User: The target is an antitoxin from Brevibacterium, with this sequence: MTGSDSSRDDYSAGRRRSRRNSPNFDRENIREELARILQRAQAVASTPRDDFVAGAPSYDVASMVIIRLASLTERAEFAPWLDELTPMEVTAIRATRNIAAHAGYTAVNNEVFWNAVTVRVPEIIGRLLKH

The starting binder is a nanobody: EVQLVESGGGLVQAGGSLRLFCAASGFTLSNDFIAWLRQAPGKRREWVALIANDGNTDYADSVKDRFTISRDNAKNTVSLQMNSLKPEDTAIYFCARFLGLEFTLWGQGTQVTVSS

Predicted starting complex, target first:
Amino acid sequence: MTGSDSSRDDYSAGRRRSRRNSPNFDRENIREELARILQRAQAVASTPRDDFVAGAPSYDVASMVIIRLASLTERAEFAPWLDELTPMEVTAIRATRNIAAHAGYTAVNNEVFWNAVTVRVPEIIGRLLKH
Amino acid sequence: EVQLVESGGGLVQAGGSLRLFCAASGFTLSNDFIAWLRQAPGKRREWVALIANDGNTDYADSVKDRFTISRDNAKNTVSLQMNSLKPEDTAIYFCARFLGLEFTLWGQGTQVTVSS
């Protein structure tokens, strides 16, 4: 028996199957993704605004923030959170991801994109995490 | 002074066609993304089509293959060609400037009514 206390939990085969189907597991997975998206948006906000141009690392992170948030809103397990967003917010999030998938974020006005990622995304995620 | 104005709405029989126009004044569309959205009675406003400044387009599944969005930068307009119209397409149609996560400018809308 190689017993650290944490390895004991992993050995229980029945708990693995239950965890895959648990609503609490889905809820925590969603909340963890929201927290990771928020952390990346805050990291962009900590970089100089003047450095925020296409090709910069902070711009690439901002692009991933939008893509991940849009994909999250489309997961079935995210449905309980959709009422925390306005219809316009959901539309805007998904449309921005669709534009990025086709045109790239270099086609978006940099000042608007900066504000979306550093102000709007944290505001939106703050509401979602209180749910 | 900065505005979008929709035109071209009206009454049309099912199976017919309409072309909507969205004219921009006070700014140039060349750096902006334009979307068409619609709102049917008692429904939430929904996205229909969008066009990026580089000409790339995307459509809601419900209108794909029937609607075509296009932009004329020389006339500073965006249009929506709507073919094979169905009663379900009845709505107020809005064009909107979309930048990042925000719809930053809206037109007043134009009514499209499709009779069966």
């Amino acid at each position: 028996m190689t017993g650290s206390d944490s390895s004991r939990d992993d050995y229980s085969a029945g708990r693995r199957r239950s965890r895959r189907n648990s609503p609490n597991f889905d809820r925590e997975n969603i909340r963890e993704e929201l927290a990771r998206i928020l952390q990346r948006a805050q990291a962009v906000a900590s970089t100089p605004r003047d450095d925020f141009v296409a090709g910069a690392p902070s711009y690439d992170v901002a692009s991933m923030v939008i893509i991940r948030l849009a994909s999250l809103t489309e997961r079935a397990e995210f449905a309980p959170w959709l009422d925390e967003l306005t219809p316009m917010e959901v539309t805007a999030i998904r449309a921005t991801r669709n534009i990025a998938a086709h045109a790239g974020y270099t086609a978006v006005n940099n000042e608007v994109f900066w504000n979306a990622v550093t102000v709007r995304v944290p505001e939106i995620i703050g509401r979602l995490l209180k749910h | 002074e900065v505005q979008l104005v929709e035109s071209g709405g009206g009454l049309v029989q099912a199976g017919g066609s309409l072309r909507l126009f969205c004219a921009a004044s006070g700014f140039t569309l060349s750096n902006d993304f334009i979307a068409w959205l619609r709102q049917a009675p008692g429904k939430r406003r929904e996205w229909v089509a969008l066009i990026a400044n580089d000409g790339n387009t995307d459509y809601a599944d419900s209108v794909k293959d029937r609607f075509t969005i296009s932009r004329d930068n020389a006339k500073n307009t965006v249009s929506l060609q709507m073919n094979s119209l169905k009663p379900e397409d009845t709505a107020i149609y809005f064009c909107a400037r979309f930048l990042g996560l925000e719809f930053t400018l809206w037109g007043q809308g134009t009514q499209v009514t499709v009779s069966s």

Where does it sit?

Reply: It lies against a mostly helical surface, including the target's Met88, Thr91, Ala92, Ala95, Ile99 and Val112, beside a loop carrying His102 and Val108. All structures and outcomes here are computed, and none has been checked by experiment. Numbering is sequential along each chain, with no antibody scheme.

User: The first trial makes G100N and E102F in the nanobody's CDR3. What happens?

Reply: Gly100 grazes the target's Thr96, Val112 and Ala116, and Glu102 its Ala92, Asn115 and Arg120. The pair ranks worse, so the start remains the running best. No reliable pose emerges, leaving the cause open.

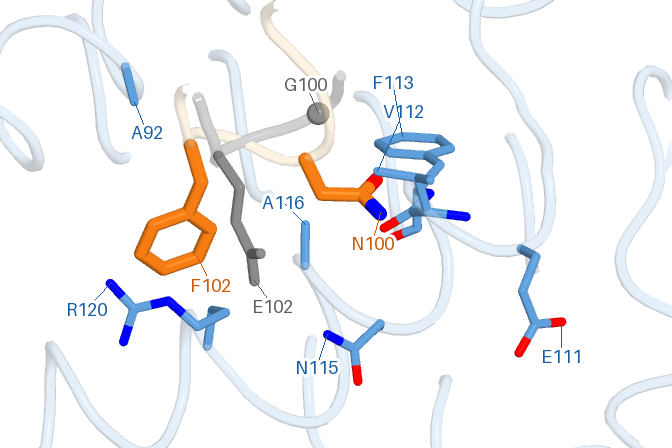
G100N and E102F overlaid on the earlier pose near target Val112, Ala116 and Arg120, with old side chains gray, new ones orange and target residues blue. In every panel, a dashed line is a polar contact in that particular model; only those that persist from model to model count as bonds in the text.

User: What about F98L with E102Q?

Reply: Phe98, also in CDR3, rests on the target's Ala92, Ala95, Thr96 and Ile99, while Glu102 skims Arg120. Predicted binding is about the same, and neither edit is kept. Leu98 retains only Ala92, and Gln102 hydrogen-bonds to Arg120. The binder's Asp58 loses its hydrogen bond to target Asn98, so gains and losses may cancel.

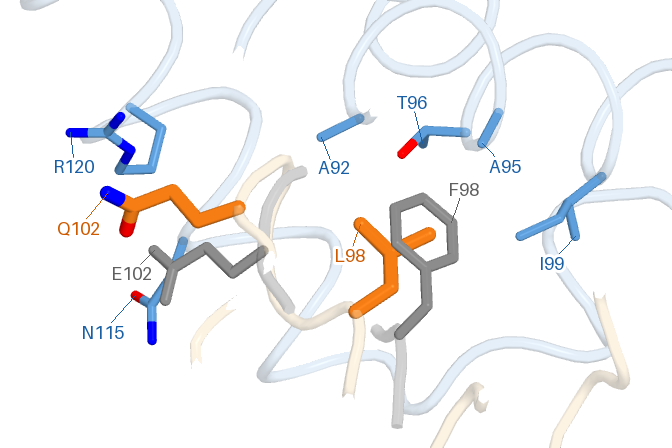
F98L and E102Q with target Ala92, Ala95 and Arg120.

User: And F98L alone?

Reply: This removes the same ring from the target's Ala92 to Ile99 stretch. Predicted binding is stronger, making this the running best. Leucine again touches only Ala92, so a smaller side chain may sit more comfortably against this helix. E102Q apparently offset that benefit.

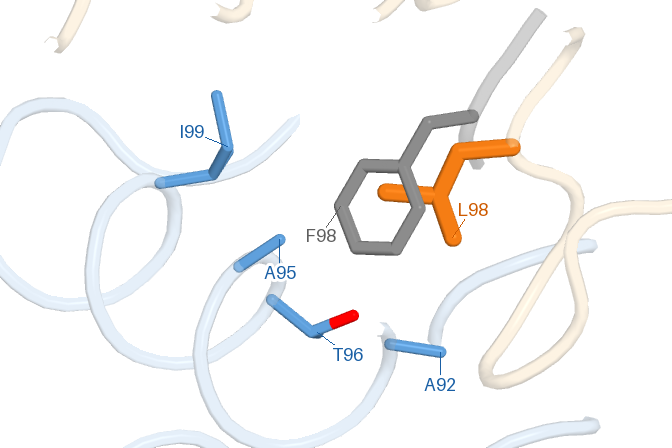
F98L beside target Ala92, Ala95, Thr96 and Ile99.

User: What do F33D and L99D do?

Reply: In the running best, CDR1's Phe33 contacts the target's Ile99 and Tyr105, and CDR3's Leu99 meets Val112. The modelled interaction gets stronger, and both edits carry forward. Asp33 keeps Ile99, while Asp99 only brushes Val112. The binder's Asn53 gains a hydrogen bond to the Thr106 backbone, and its Leu101 backbone gains one to Thr96. Shedding bulk may let the loops settle, though neither edit can be credited alone.

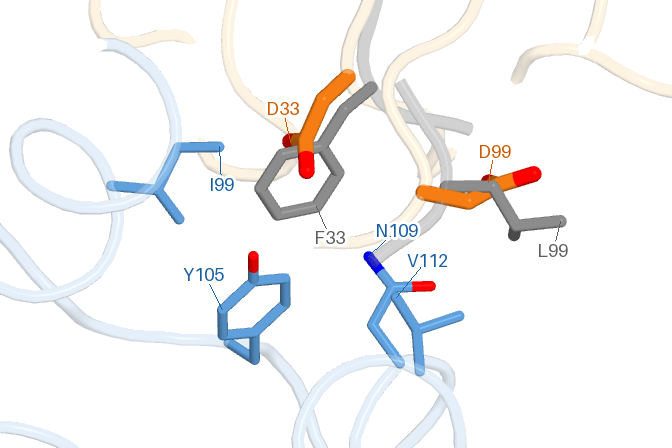
F33D and L99D with target Ile99, Tyr105 and Val112.

User: How about D54N with L98F?

Reply: Asp54 in CDR2 hardly reaches the target's Ala103, and Leu98 lies against Ala92 and Ala95. This version ranks worse and is dropped. Asn54 stays peripheral. Phe98 regains Thr96 and Ile99, but the binder's Asn53 loses its bond to Thr106. That fits the earlier preference for leucine, although D54N may contribute.

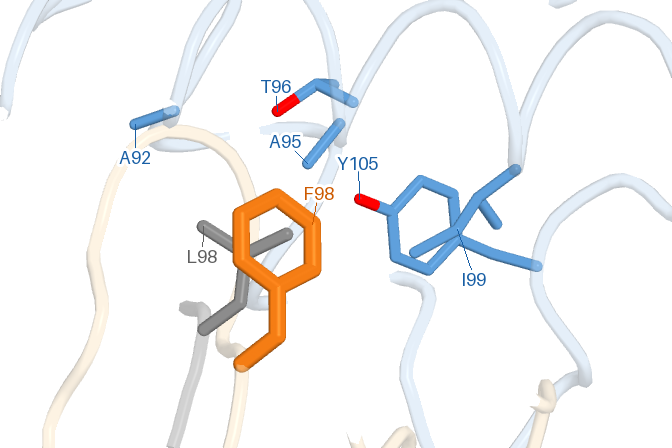
L98F beside target Ala92, Ala95, Thr96 and Ile99.

User: What comes of A52S and G100P?

Reply: CDR2's Ala52 just reaches the target's Ile99, and Gly100 lightly touches Thr96, Tyr105, Val112 and Ala116. Together the edits are predicted to boost binding, giving a new running best. Ser52 now presses against Ile99 and Pro100 against Phe113, while the binder's Asn53 meets Val108 and its Asp99 meets Val112. Proline may steady CDR3 while offering a nonpolar surface, but the two contributions aren't separated.

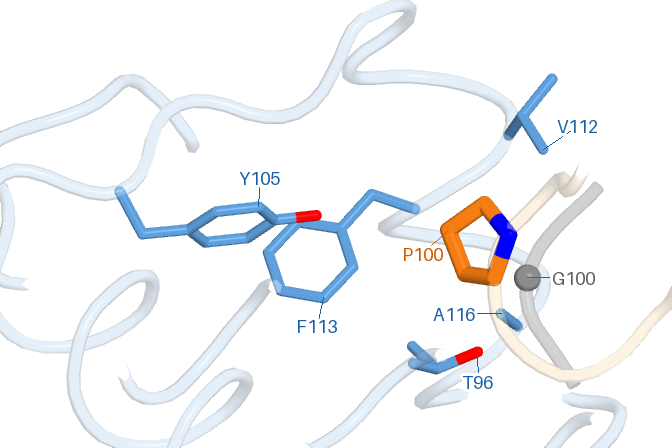
G100P among target Tyr105, Val112, Phe113 and Ala116.

User: What does N53F do?

Reply: Asn53 in CDR2 leans on the target's Val108. Predicted binding is weaker, so asparagine stays. The ring meets Thr106 instead, and the binder's Ser52 leaves Ile99, suggesting that the bulk shifts CDR2.

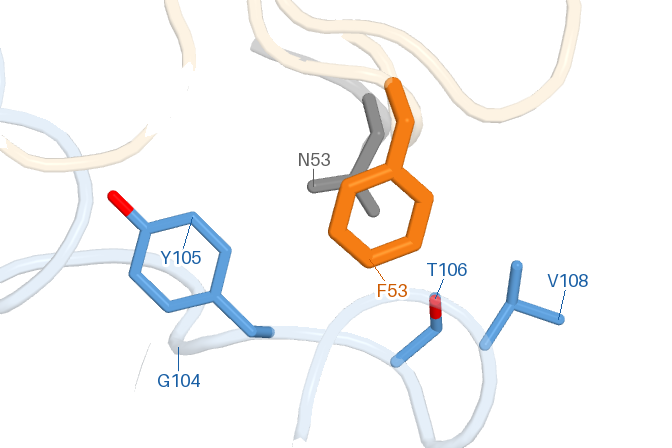
N53F near target Thr106 and Val108.

User: And L50Y?

Reply: Leu50, at the base of CDR2, sits against the target's Ile99. The modelled interaction gets much weaker, and the edit is discarded. Tyrosine still reaches Ile99, but the binder's Leu37, Ser52 and Asn53 lose Met88, Ile99 and Val108 respectively. The ring is probably too large to let its neighbours seat.

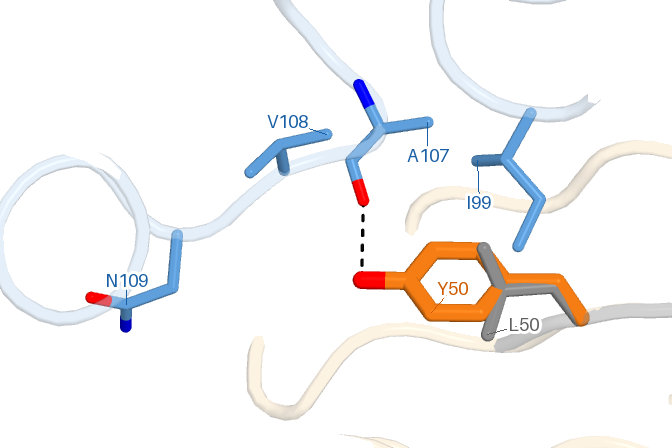
L50Y near target Ile99 and Val108, with the old binder overlaid on the new pose.

User: What about N31Y in CDR1?

Reply: Asn31 makes only glancing contact with the target's Val108. The variant ranks worse and isn't kept. Tyr31 finds no lasting partner, and the binder's Asn53 loses Val108, so the ring seems to add nothing at this edge.

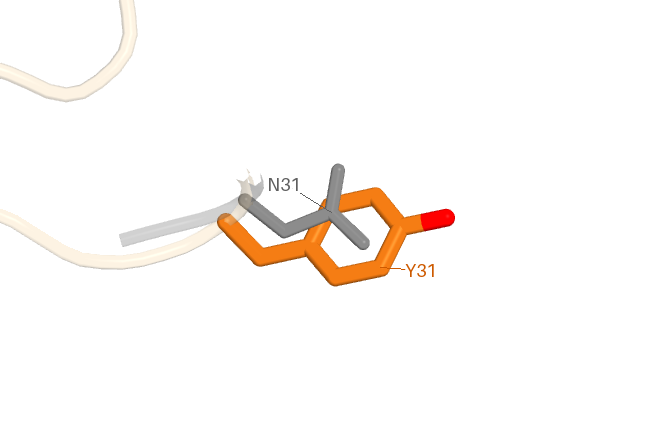
N31Y, with no target residue close enough to be drawn.

User: How do D32Y and N56D fare?

Reply: CDR1's Asp32 brushes the target's Val108, and CDR2's Asn56 rests on His102. The pair is predicted to diminish binding, so the running best stands. Tyr32 makes no stable contact, and Asp56 only skims His102. That loosening may matter, but either edit could be responsible.

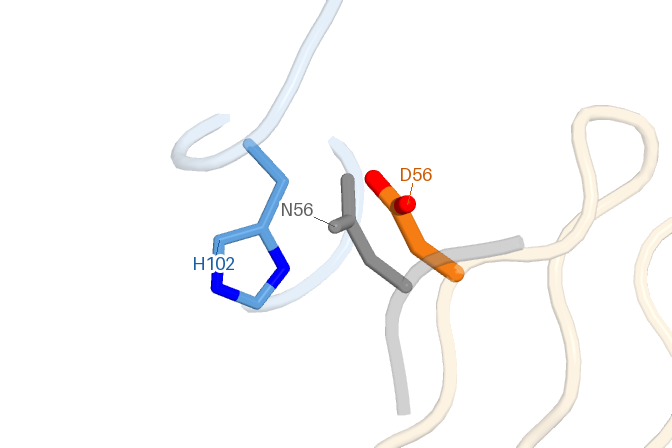
N56D beside target His102.

User: What if the binder takes P100S?

Reply: Pro100 lies against the target's Phe113. With serine, predicted binding is weaker, and proline stays. Ser100 hydrogen-bonds to the Val112 backbone and, through its own backbone, to Arg120, also touching Asn115 and Ala116. Those bonds apparently don't repay the loss of Phe113 and of proline's rigidity.

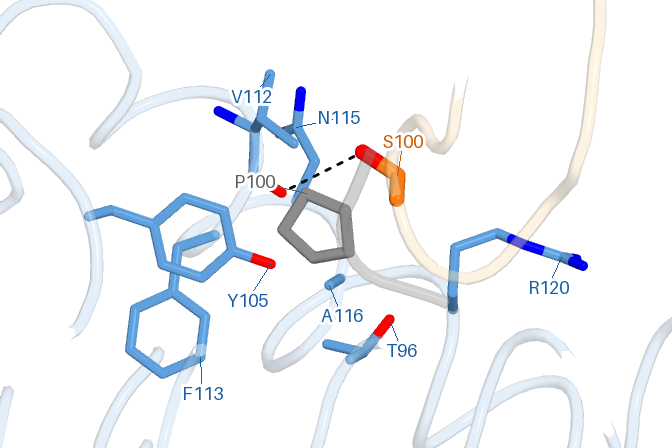
P100S with target Val112, Phe113, Asn115, Ala116 and Arg120.

User: What about L101Q with F103Y, both in CDR3?

Reply: Leu101 nestles among the target's Ile66, Ile93 and Ala116, and Phe103 covers Met88, Thr91 and Ala92. The design ranks far worse and is set aside. It has no dependable pose to inspect. Both edits bring polar groups to largely nonpolar surfaces, where shedding water would plausibly be costly.

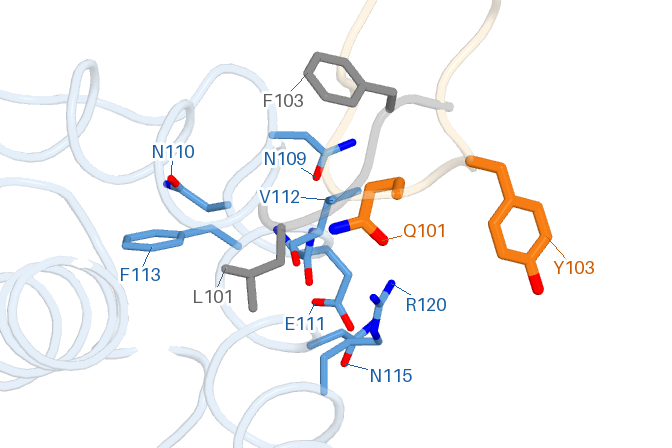
L101Q and F103Y overlaid on the earlier pose, with target Val112, Phe113, Asn115 and Arg120.

User: And I34M with N56S?

Reply: CDR1's Ile34 has no regular target partner, while Asn56 touches the target's His102. The modelled interaction gets weaker, so neither edit carries forward. Neither new residue holds a contact. Serine may be too short for His102, though Met34 could also disturb the nanobody's interior.

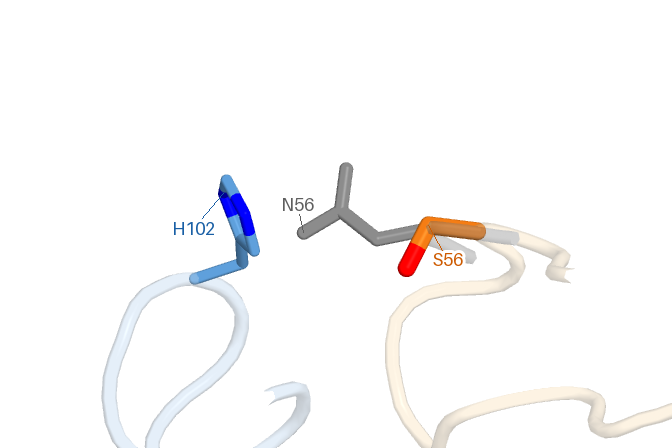
N56S near target His102.

User: What does P100K do?

Reply: It replaces the proline resting on the target's Phe113. Predicted binding is much weaker, and the running best is unchanged. Lysine keeps Phe113, adds Thr96, Val112 and Ala116, and hydrogen-bonds to Tyr105, so the contacts don't explain the drop. Lost rigidity may matter, as with serine, and a partly buried charge could add to the cost.

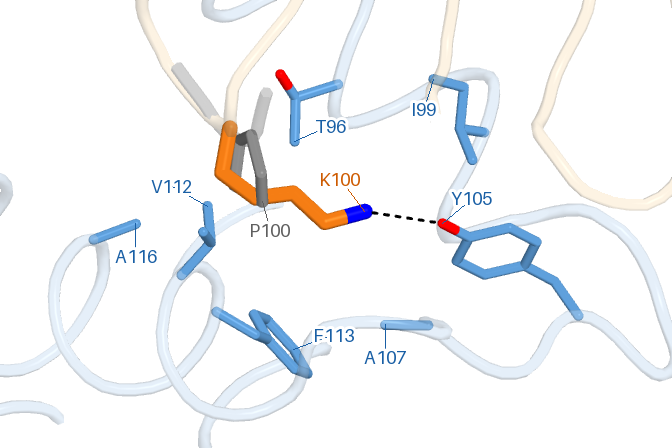
P100K among target Thr96, Tyr105, Val112, Phe113 and Ala116.

User: How about L50F?

Reply: Here the leucine against the target's Ile99 becomes a ring with no hydroxyl. This is predicted to diminish binding sharply, so leucine remains. Phe50 keeps Ile99, but the binder's Ser52 and Asn53 lose their partners. Since tyrosine behaves similarly, ring bulk is the likely problem.

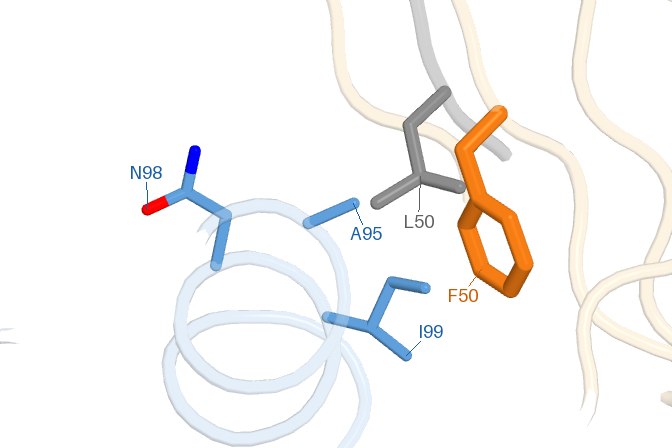
L50F beside target Ala95, Asn98 and Ile99.

User: And L98I?

Reply: Leu98 spans the target's Ala92 and Ala95. Its isomer ranks far worse and is dropped. Ile98 keeps only Ala95, and the binder's Leu37 loses Met88. Branching next to the backbone probably fits poorly, so shape seems to matter as well as size.

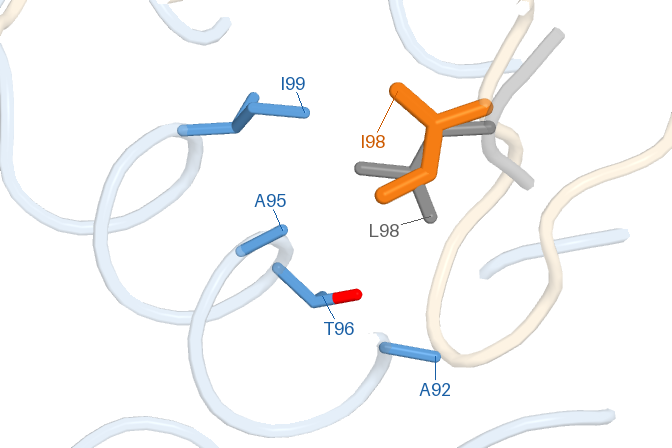
L98I beside target Ala92 and Ala95.

User: What happens with F103M?

Reply: Phe103 lies across the target's Met88, Thr91 and Ala92. The modelled interaction gets far weaker, and phenylalanine stays. Methionine holds only Thr91, suggesting that a flexible chain can't replace the broad, flat ring.

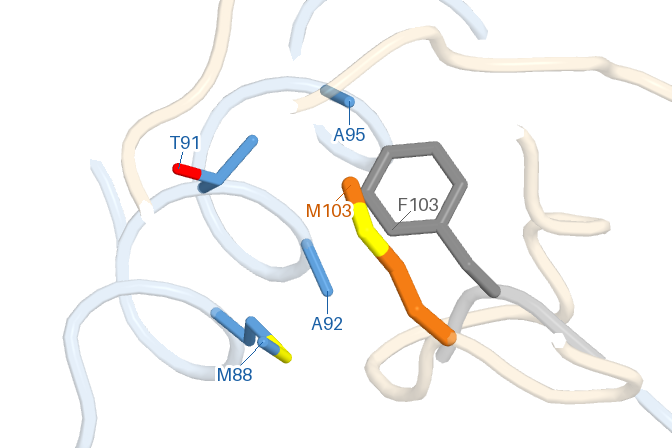
F103M with target Met88, Thr91 and Ala92.

User: Which design is best overall?

Reply: The one from the sixth trial, carrying F33D, A52S, F98L, L99D and G100P. It ranks far better than the start, with a confidently predicted interface.

Its sequence is: EVQLVESGGGLVQAGGSLRLFCAASGFTLSNDDIAWLRQAPGKRREWVALISNDGNTDYADSVKDRFTISRDNAKNTVSLQMNSLKPEDTAIYFCARLDPLEFTLWGQGTQVTVSS

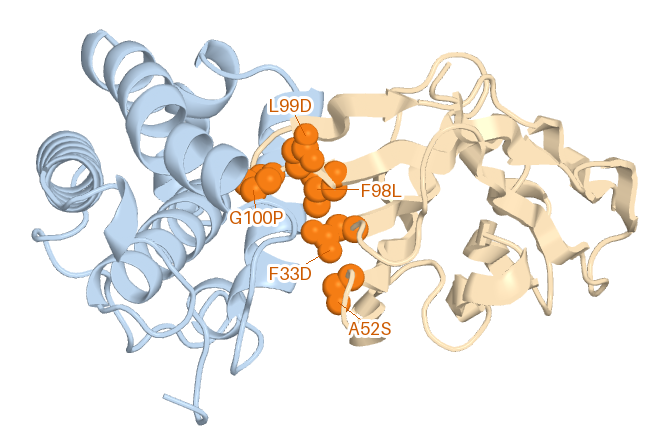
The final complex, with the target pale blue, the binder pale orange and side chains that differ from the start as orange spheres.

User: So what does this target want from a binder?

Reply: The predictions favor a closely fitted, nonpolar CDR3: Leu98 against the target's Ala92 and Ala95, Pro100 on Phe113, Leu101 among Ile66, Ile93 and Ala116, and Phe103 across Met88, Thr91 and Ala92. The binder's framework residues Leu37, Arg45 and Trp106 also meet Met88, though they go untested.

Around the target's Ile99, the predictions favor modest side chains, namely the binder's Asp33, Leu50 and Ser52. Its Asp99, Asn53 and Asn56 meet Val112, Val108 and His102, and its Asp58 hydrogen-bonds to target Asn98. The evidence for Asp33, Ser52, Asn56, Asp99 and Leu101 comes only from paired edits.

They argue against rings at binder positions 31, 50, 53 and 98, isoleucine at 98, serine or lysine at 100, methionine at 103, and adding polar groups at 101 and 103 together. Extra contacts alone are a poor guide to predicted binding here.